The target was an FCD domain-containing protein from Enterocloster aldenensis.

Target sequence: MLSITVRRTLTLLNQLGAVQSINGVGSKILSTEDSLKNYDMTRPMIRKRLLDFVQSLQIFAMTCRACVKSIKAQAIGLWKDRLAYIRENFRYESVVFASLEIIPLCSPNQVIQEIYNQLPSLLLWGYPLRSMHGSREEINAFYLPHINLLSESLERGDWDGLAAELEDLLFYELRFSAARLGELGIKEASGLVISQS

Starting antibody Fv, numbered sequentially along each chain (H: heavy, L: light; target residues carry no prefix): VH: QVQLVQSGAEVKKPGASVKVSCKASGYTLTDANIQWVRQAPGQGLEWMGEIIYGKSATEYTENFKDRVTMTRDTSTSTVYMELSSLRSEDTAVYYCARLMVTEKGKYFSMVWGQGTLVTVSS VL: DIQMTQSPSSLSASVGDRVTITCGASENGRRLRNWYQQKPGKAPKLLIYGNSILADGVPSRFSGSGSGTDFTLTISSLQPEDFATYYCQNNRPFLKTFGQGTKVEIK

A model of the two together, with the target as the first chain:
Amino acid sequence: MLSITVRRTLTLLNQLGAVQSINGVGSKILSTEDSLKNYDMTRPMIRKRLLDFVQSLQIFAMTCRACVKSIKAQAIGLWKDRLAYIRENFRYESVVFASLEIIPLCSPNQVIQEIYNQLPSLLLWGYPLRSMHGSREEINAFYLPHINLLSESLERGDWDGLAAELEDLLFYELRFSAARLGELGIKEASGLVISQS
Amino acid sequence: QVQLVQSGAEVKKPGASVKVSCKASGYTLTDANIQWVRQAPGQGLEWMGEIIYGKSATEYTENFKDRVTMTRDTSTSTVYMELSSLRSEDTAVYYCARLMVTEKGKYFSMVWGQGTLVTVSS
Amino acid sequence: DIQMTQSPSSLSASVGDRVTITCGASENGRRLRNWYQQKPGKAPKLLIYGNSILADGVPSRFSGSGSGTDFTLTISSLQPEDFATYYCQNNRPFLKTFGQGTKVEIK
Repeated sequence: MLSITVRRTLTLLNQLGAVQSINGVGSKILSTEDSLKNYDMTRPMIRKRLLDFVQSLQIFAMTCRACVKSIKAQAIGLWKDRLAYIRENFRYESVVFASLEIIPLCSPNQVIQEIYNQLPSLLLWGYPLRSMHGSREEINAFYLPHINLLSESLERGDWDGLAAELEDLLFYELRFSAARLGELGIKEASGLVISQS
Repeated sequence: QVQLVQSGAEVKKPGASVKVSCKASGYTLTDANIQWVRQAPGQGLEWMGEIIYGKSATEYTENFKDRVTMTRDTSTSTVYMELSSLRSEDTAVYYCARLMVTEKGKYFSMVWGQGTLVTVSS
Repeated sequence: DIQMTQSPSSLSASVGDRVTITCGASENGRRLRNWYQQKPGKAPKLLIYGNSILADGVPSRFSGSGSGTDFTLTISSLQPEDFATYYCQNNRPFLKTFGQGTKVEIK
């Protein structure tokens, strides 16, 4: 069940052509070049939301390893279910959103849980940026091996590997997203790129 | 049957620049990510960078970022790699390559250009 | 740049042998590897994408796996056409560096 903030964000993304609602199934992400062409990147609200997303992604990249350290059985099952669903729907970039929904369930830190709970609507603004990897085929080619790697770590109970793989994904998403904002003329984004260590 | 056709061999002096072209031929292609890989005589493969779908924006390795420029001419479906300030160590065969993959990510292959020999000698 | 280290650098094997080539992990790199085959005078050929995805047209005797810091290419029963140089590649955007190569020769 989606929060009011998430529903408002999905409605706006649907009006902008980035998301398609499907009755009884949920929302389908329109992560093609056509979705990107529908964005008016001169609108201050769009630019602000994209920047807010990249800023939140920096925090997620810096904290995700710690959150996964305490992963619990219910989160493992839910994560496996989400990965299976993503494989069946062939929108593999959704692995990022699914991971960020599930990571807070692992953490005993209530402040981290509150931060993650308030940001799901911002995380949806990552979908248009991820479409800039290329065609549908290129997007899926990029994310499928990562889905496989996460699935393997979950199956083996390799929590250190899982944490490292998520951290790699999120730091990549940060670098990629910041670069794309720079190309759009949002220069504040360049200061957000940090080195993974 | 997709092919990437590269420009012909070149001989350059140290300090010059070279611009290698890579054009899709045969089956009609839309925009794609094009990678560049070089191989010096008797040596291994070296990834140089790639040009991203639909953009002039590019990603280069640290070793080349100050000397390489990759561009796309959309009117001719051609990608270019230009390497400046050539040294003898830049003598190599330069390949362009494209990942071919279905929408569902089920079938993967790589299409390579025929390679372009660039010789840098005084 | 991330350095990729293959082991062994070369090997001699007979037709029918099981061959395993490893590719060392980089602590700061993505935990995904592509594998390529290259014969003299030819462009490389993609074998494995993203640790374990077999490329189109590649025989099923080729397989790949990744575990922790170890990434492997396995040829279950070496054939005459498999004598070549094999490269691993870091499957990380912005930094897809290659290993130094492994030459597989006839014993």

All structures and binding effects here were computed, not measured.

## Candidate 1

Changing E to W at position H:103, in CDR-H3, was predicted to be a wash. The glutamate had formed a salt bridge with R91. Tryptophan gave that up, lay against F90 and E137, and kept the R136 contact and backbone hydrogen bond with N140. Added surface may have offset the lost charge pair. The starting sequence remained the working design.

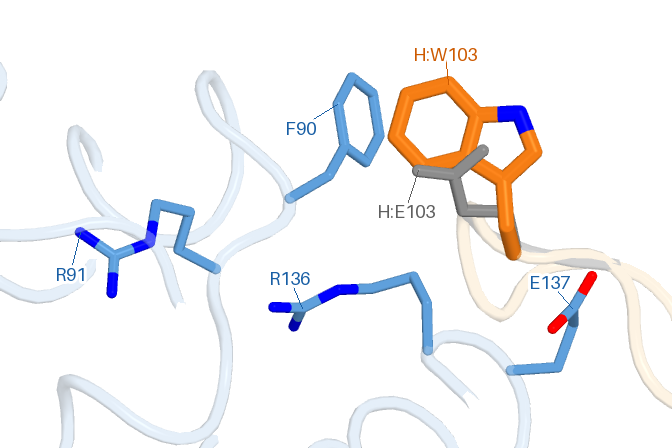
E to W at H:103 near F90, R91, R136 and E137, with the old side chain gray, the new one orange and target residues blue. Each close-up shows one of several predicted models, with close polar atoms joined by dashes; a bond that most other predictions lack is treated as absent in the text.

## Candidate 2

K to E at position H:104 seemed not to matter for predicted binding and was dropped. Both residues rested against F90 and made a backbone hydrogen bond with Y92, neither of which needed a particular charge.

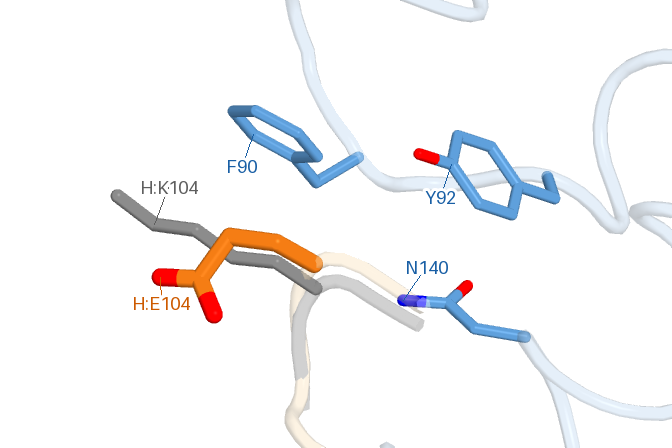
K to E at H:104, with F90, Y92 and N140.

## Candidate 3

With M to P at position H:100, the binder was predicted to engage the target more strongly, and this became the working design. Methionine had made no consistent contact, and proline only grazed A141. Nearby, H:T102 gained a backbone-to-backbone hydrogen bond with E137, and H:V101 traded A141 for E138. The salt bridge from H:E59 moved from R180 to R175. Proline restricts the backbone, so it may have helped by shaping CDR-H3.

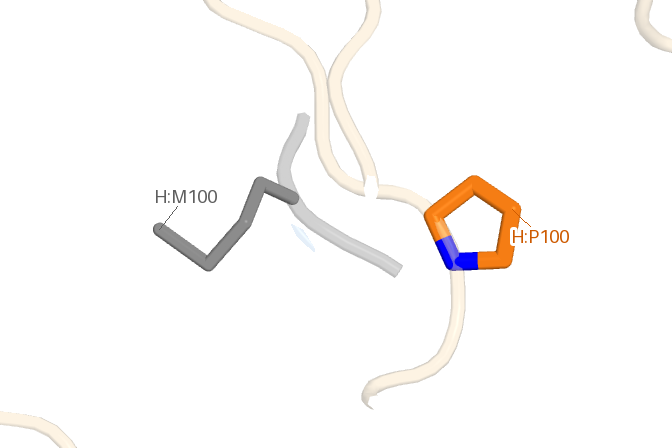
M to P at H:100, with the old binder laid onto the new pose.

## Candidate 4

For N to H at position H:33, in CDR-H1, computed binding was on par with the working design. Histidine preserved asparagine's backbone hydrogen bond with E138 and added nothing evident. Asparagine stayed.

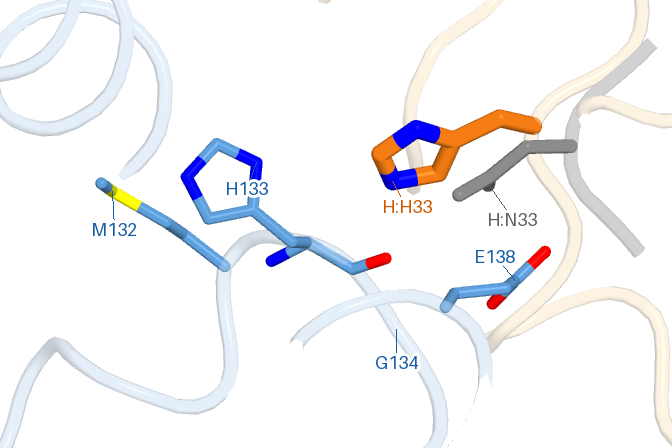
N to H at H:33, with M132, H133, G134 and E138.

## Candidate 5

D to K at position H:31, R to S at L:30 and F to G at L:94 together gave a predicted affinity gain, and all were carried forward. Lysine reached the target's E33 with a salt bridge, where aspartate had found no partner. The smaller light-chain residues surrendered arginine's slight contact with D168 and Q196 and phenylalanine's packing against Y172 and R175. The new charge pair was a plausible contributor, but no change was tested alone.

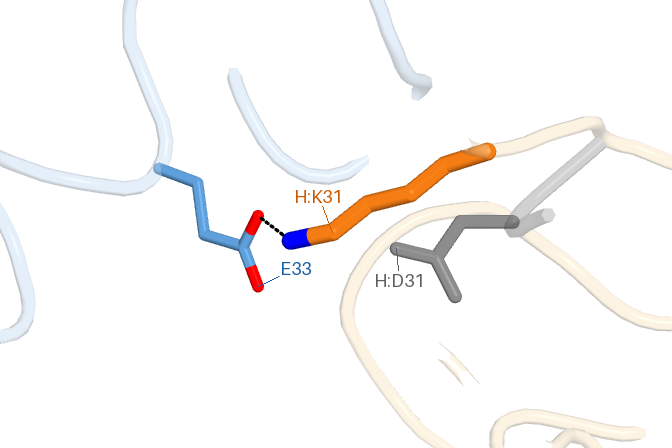
D to K at H:31, with the target's E33.

## Candidate 6

Combining F to M at position H:108, R to K at L:31 and P to Y at L:93 was predicted to be a large setback, and the set was discarded. Methionine kept A141 but lost L144. Arginine had lain along L149, G161 and E165, forming a salt bridge with the last; lysine held none of these despite its matching charge. Tyrosine met F142 and Y172 as proline had, while neighboring L:R92 lost its salt bridge with D168. Losing the acidic partners may have mattered, though the causes could not be separated.

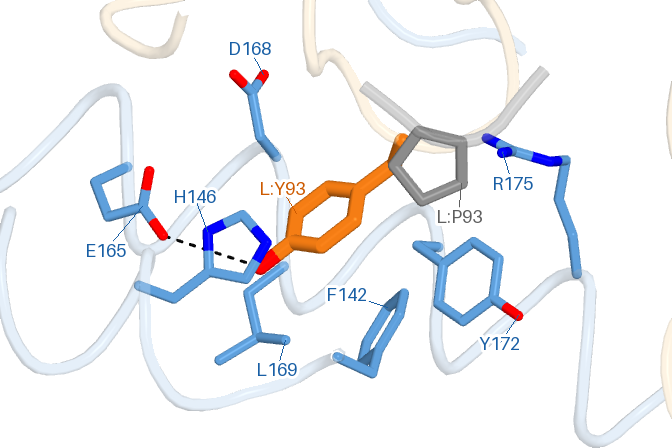
P to Y at L:93 near F142, H146, D168 and Y172, with the old binder laid onto the new pose.

## Candidate 7

I to F at position H:52, Y to Q at H:53 and L to F at L:32 together seemed to hurt predicted binding badly and were dropped. Isoleucine had brushed M132 and H133, tyrosine had covered G134, and leucine had nestled against helical P145, H146 and L149. The variant could not be placed reliably, leaving crowding by either phenylalanine or loss of the tyrosine ring as conjectures.

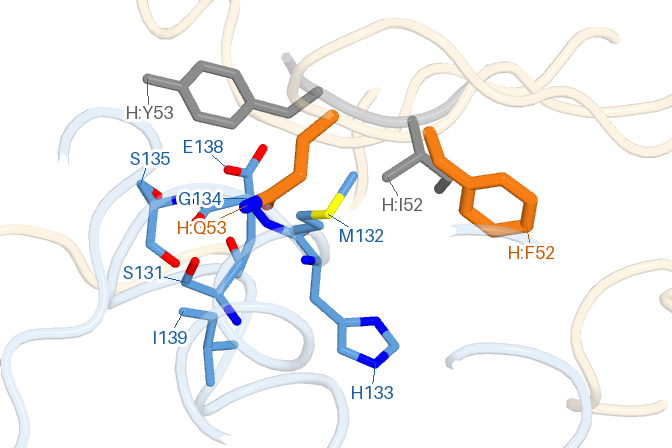
Y to Q at H:53 and I to F at H:52, laid onto the earlier pose near M132, H133 and G134.

## Candidate 8

With only Y to R at position H:53, the binder was predicted to engage the target far more weakly, again without a dependable pose. Glycine leaves its backbone exposed, so the loop at G134 may have suited a flat ring better than flexible arginine or glutamine. Tyrosine was retained.

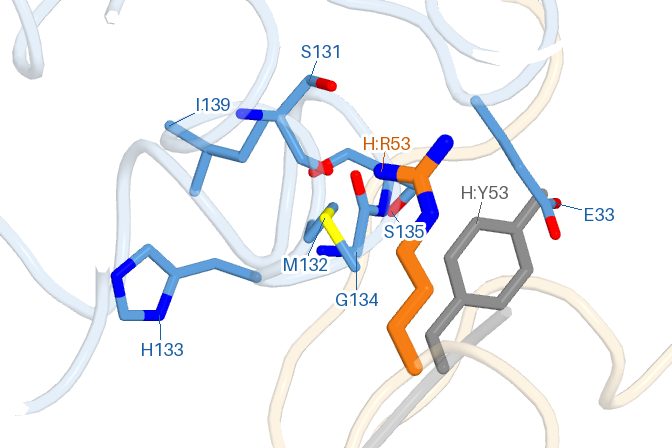
Y to R at H:53, laid onto the earlier pose near M132, H133 and G134.

## Candidate 9

For N to A at position L:51, in CDR-L2, computed binding was far weaker than the working design's, and the pose became uncertain. Asparagine had only skimmed L149, too little to explain the loss. It may have supported the loop's shape, and it was kept.

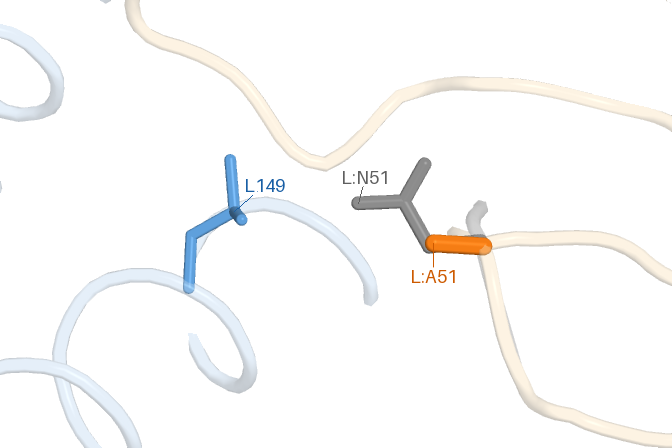
N to A at L:51, laid onto the earlier pose beside L149.

## Candidate 10

A to S at position H:32 left predicted affinity level and was not adopted. Serine just reached E138, where alanine had no regular contact. H:K31 also settled against E33 and H:Y53 gained a backbone hydrogen bond with R180, without evident benefit.

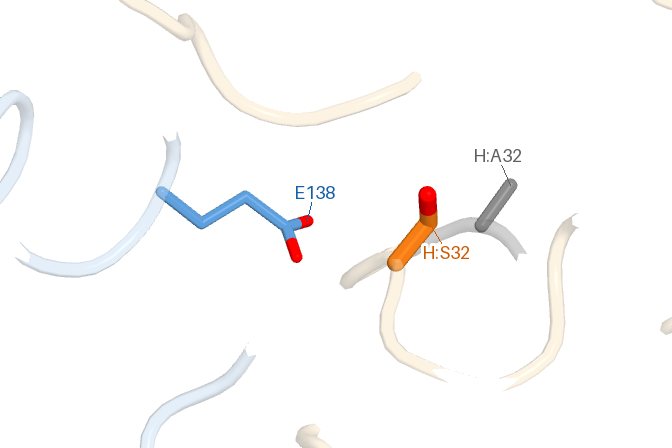
A to S at H:32, with E138.

## Candidate 11

S to N at position L:52 was likely a wash by prediction, so serine stayed. Both small polar residues made only glancing contact with E152, suggesting a peripheral position.

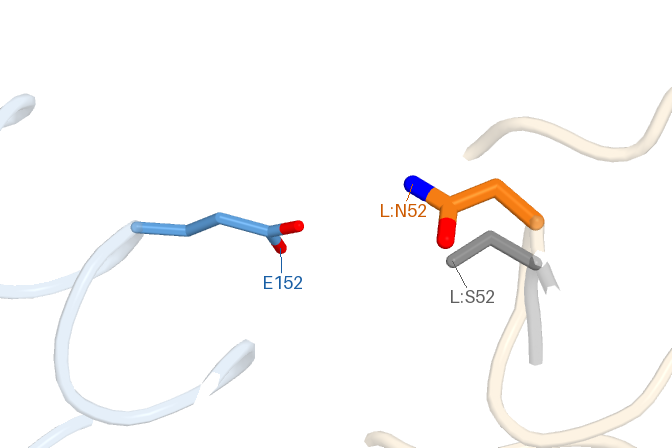
S to N at L:52, with E152.

## Candidate 12

A to F at position H:57, in CDR-H2, seemed to help predicted binding and entered the working design. Alanine had scarcely reached R180 and E183. Phenylalanine spread across Y172, R175, F176 and A179, probably filling an underused, largely hydrophobic helix face. H:Y53 also gained a backbone hydrogen bond with R180, while L:R92 closed against D168 and L:P93 against H146.

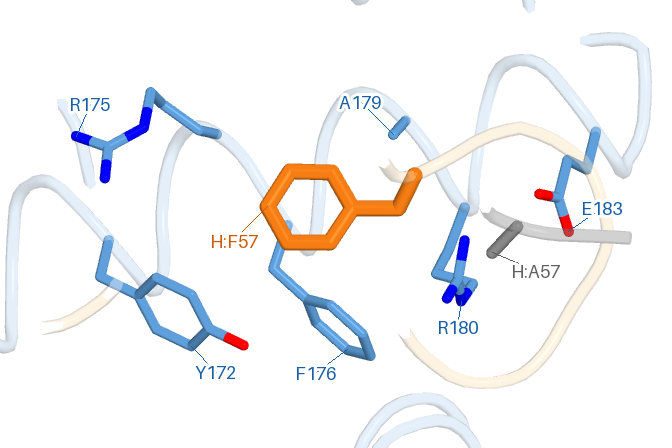
A to F at H:57, with Y172, R175, F176 and A179.

## Candidate 13

With K to N at position H:31, G to T at H:105 and F to L at H:108, the binder was predicted to engage the target about as strongly as the working design, which stood. Lysine had by then been lying against G134 and S135; asparagine merely brushed E138. Threonine, like glycine, grazed Y92 and L144. Leucine lost phenylalanine's hold on A141 and L144. Elsewhere, H:Y53 left M132 and H:N33 gained a backbone hydrogen bond with E138. Either the lost contacts were dispensable or the changes compensated for one another.

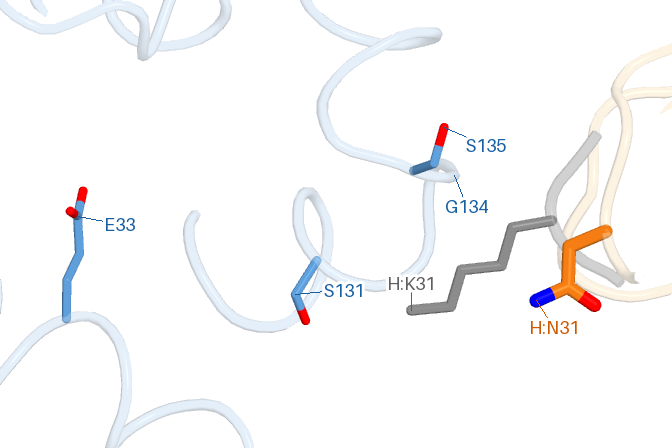
K to N at H:31, with E33, S131, G134 and S135.

## Candidate 14

For I to V at position H:52, computed binding matched the working design's. The shorter branched side chain still met F176. A backbone hydrogen bond with R180 disappeared, while H:N33 gained one with E138, perhaps balancing it. Isoleucine was kept.

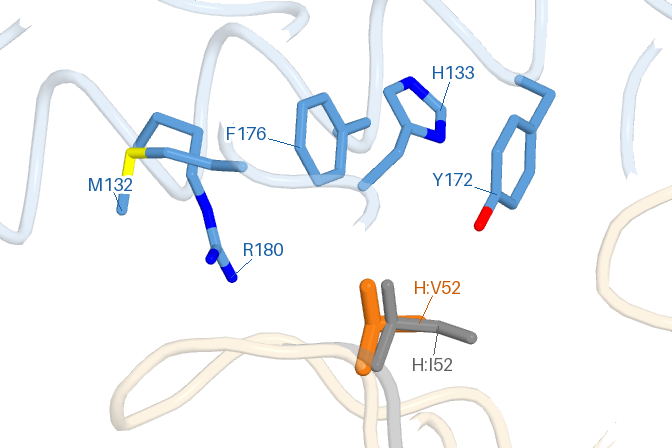
I to V at H:52, with M132, H133, Y172, F176 and R180.

## What the predictions favor

Candidate 12 was the best overall, with a confidently modelled interface and far stronger predicted binding than the start. It carried H:K31, H:F57, H:P100, L:S30 and L:G94.

Final sequence: VH: QVQLVQSGAEVKKPGASVKVSCKASGYTLTKANIQWVRQAPGQGLEWMGEIIYGKSFTEYTENFKDRVTMTRDTSTSTVYMELSSLRSEDTAVYYCARLPVTEKGKYFSMVWGQGTLVTVSS VL: DIQMTQSPSSLSASVGDRVTITCGASENGSRLRNWYQQKPGKAPKLLIYGNSILADGVPSRFSGSGSGTDFTLTISSLQPEDFATYYCQNNRPGLKTFGQGTKVEIK

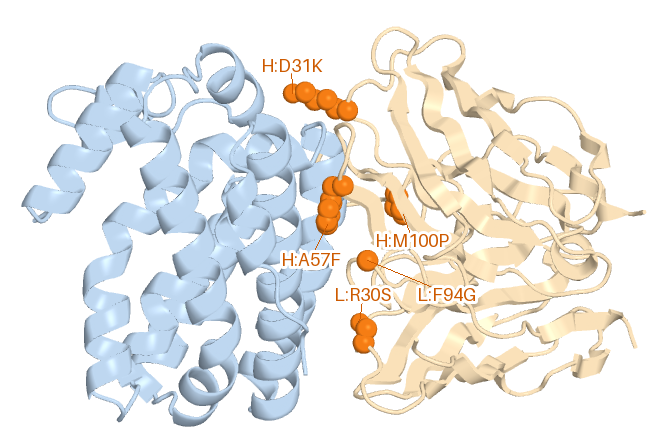
The whole final complex, with the target pale blue, the binder pale orange and side chains differing from the start as orange spheres.

The predictions favored an aromatic ring at H:57 against the Y172–A179 helix face, isoleucine or valine at H:52 beside F176, and tyrosine at H:53 over M132–G134. In CDR-H3 they favored proline at H:100, with H:V101 and H:T102 following the helix from E137 to A141. L:L32, L:Y49 and L:P93 supplied hydrophobic cover from A141 to L149. Salt bridges paired H:E59 with R175, H:R98 with E138 and L:R92 with D168, although these positions were never varied.

Neither H:103 nor H:104 appeared to need its original charge, and H:K31 and H:F108 were not shown to be essential. The clearest changes to avoid were arginine at H:53 and alanine at L:51. The combinations in candidates 6 and 7 were also strongly disfavored, which argued for caution at L:R31, L:L32 and L:P93 without singling out any of them.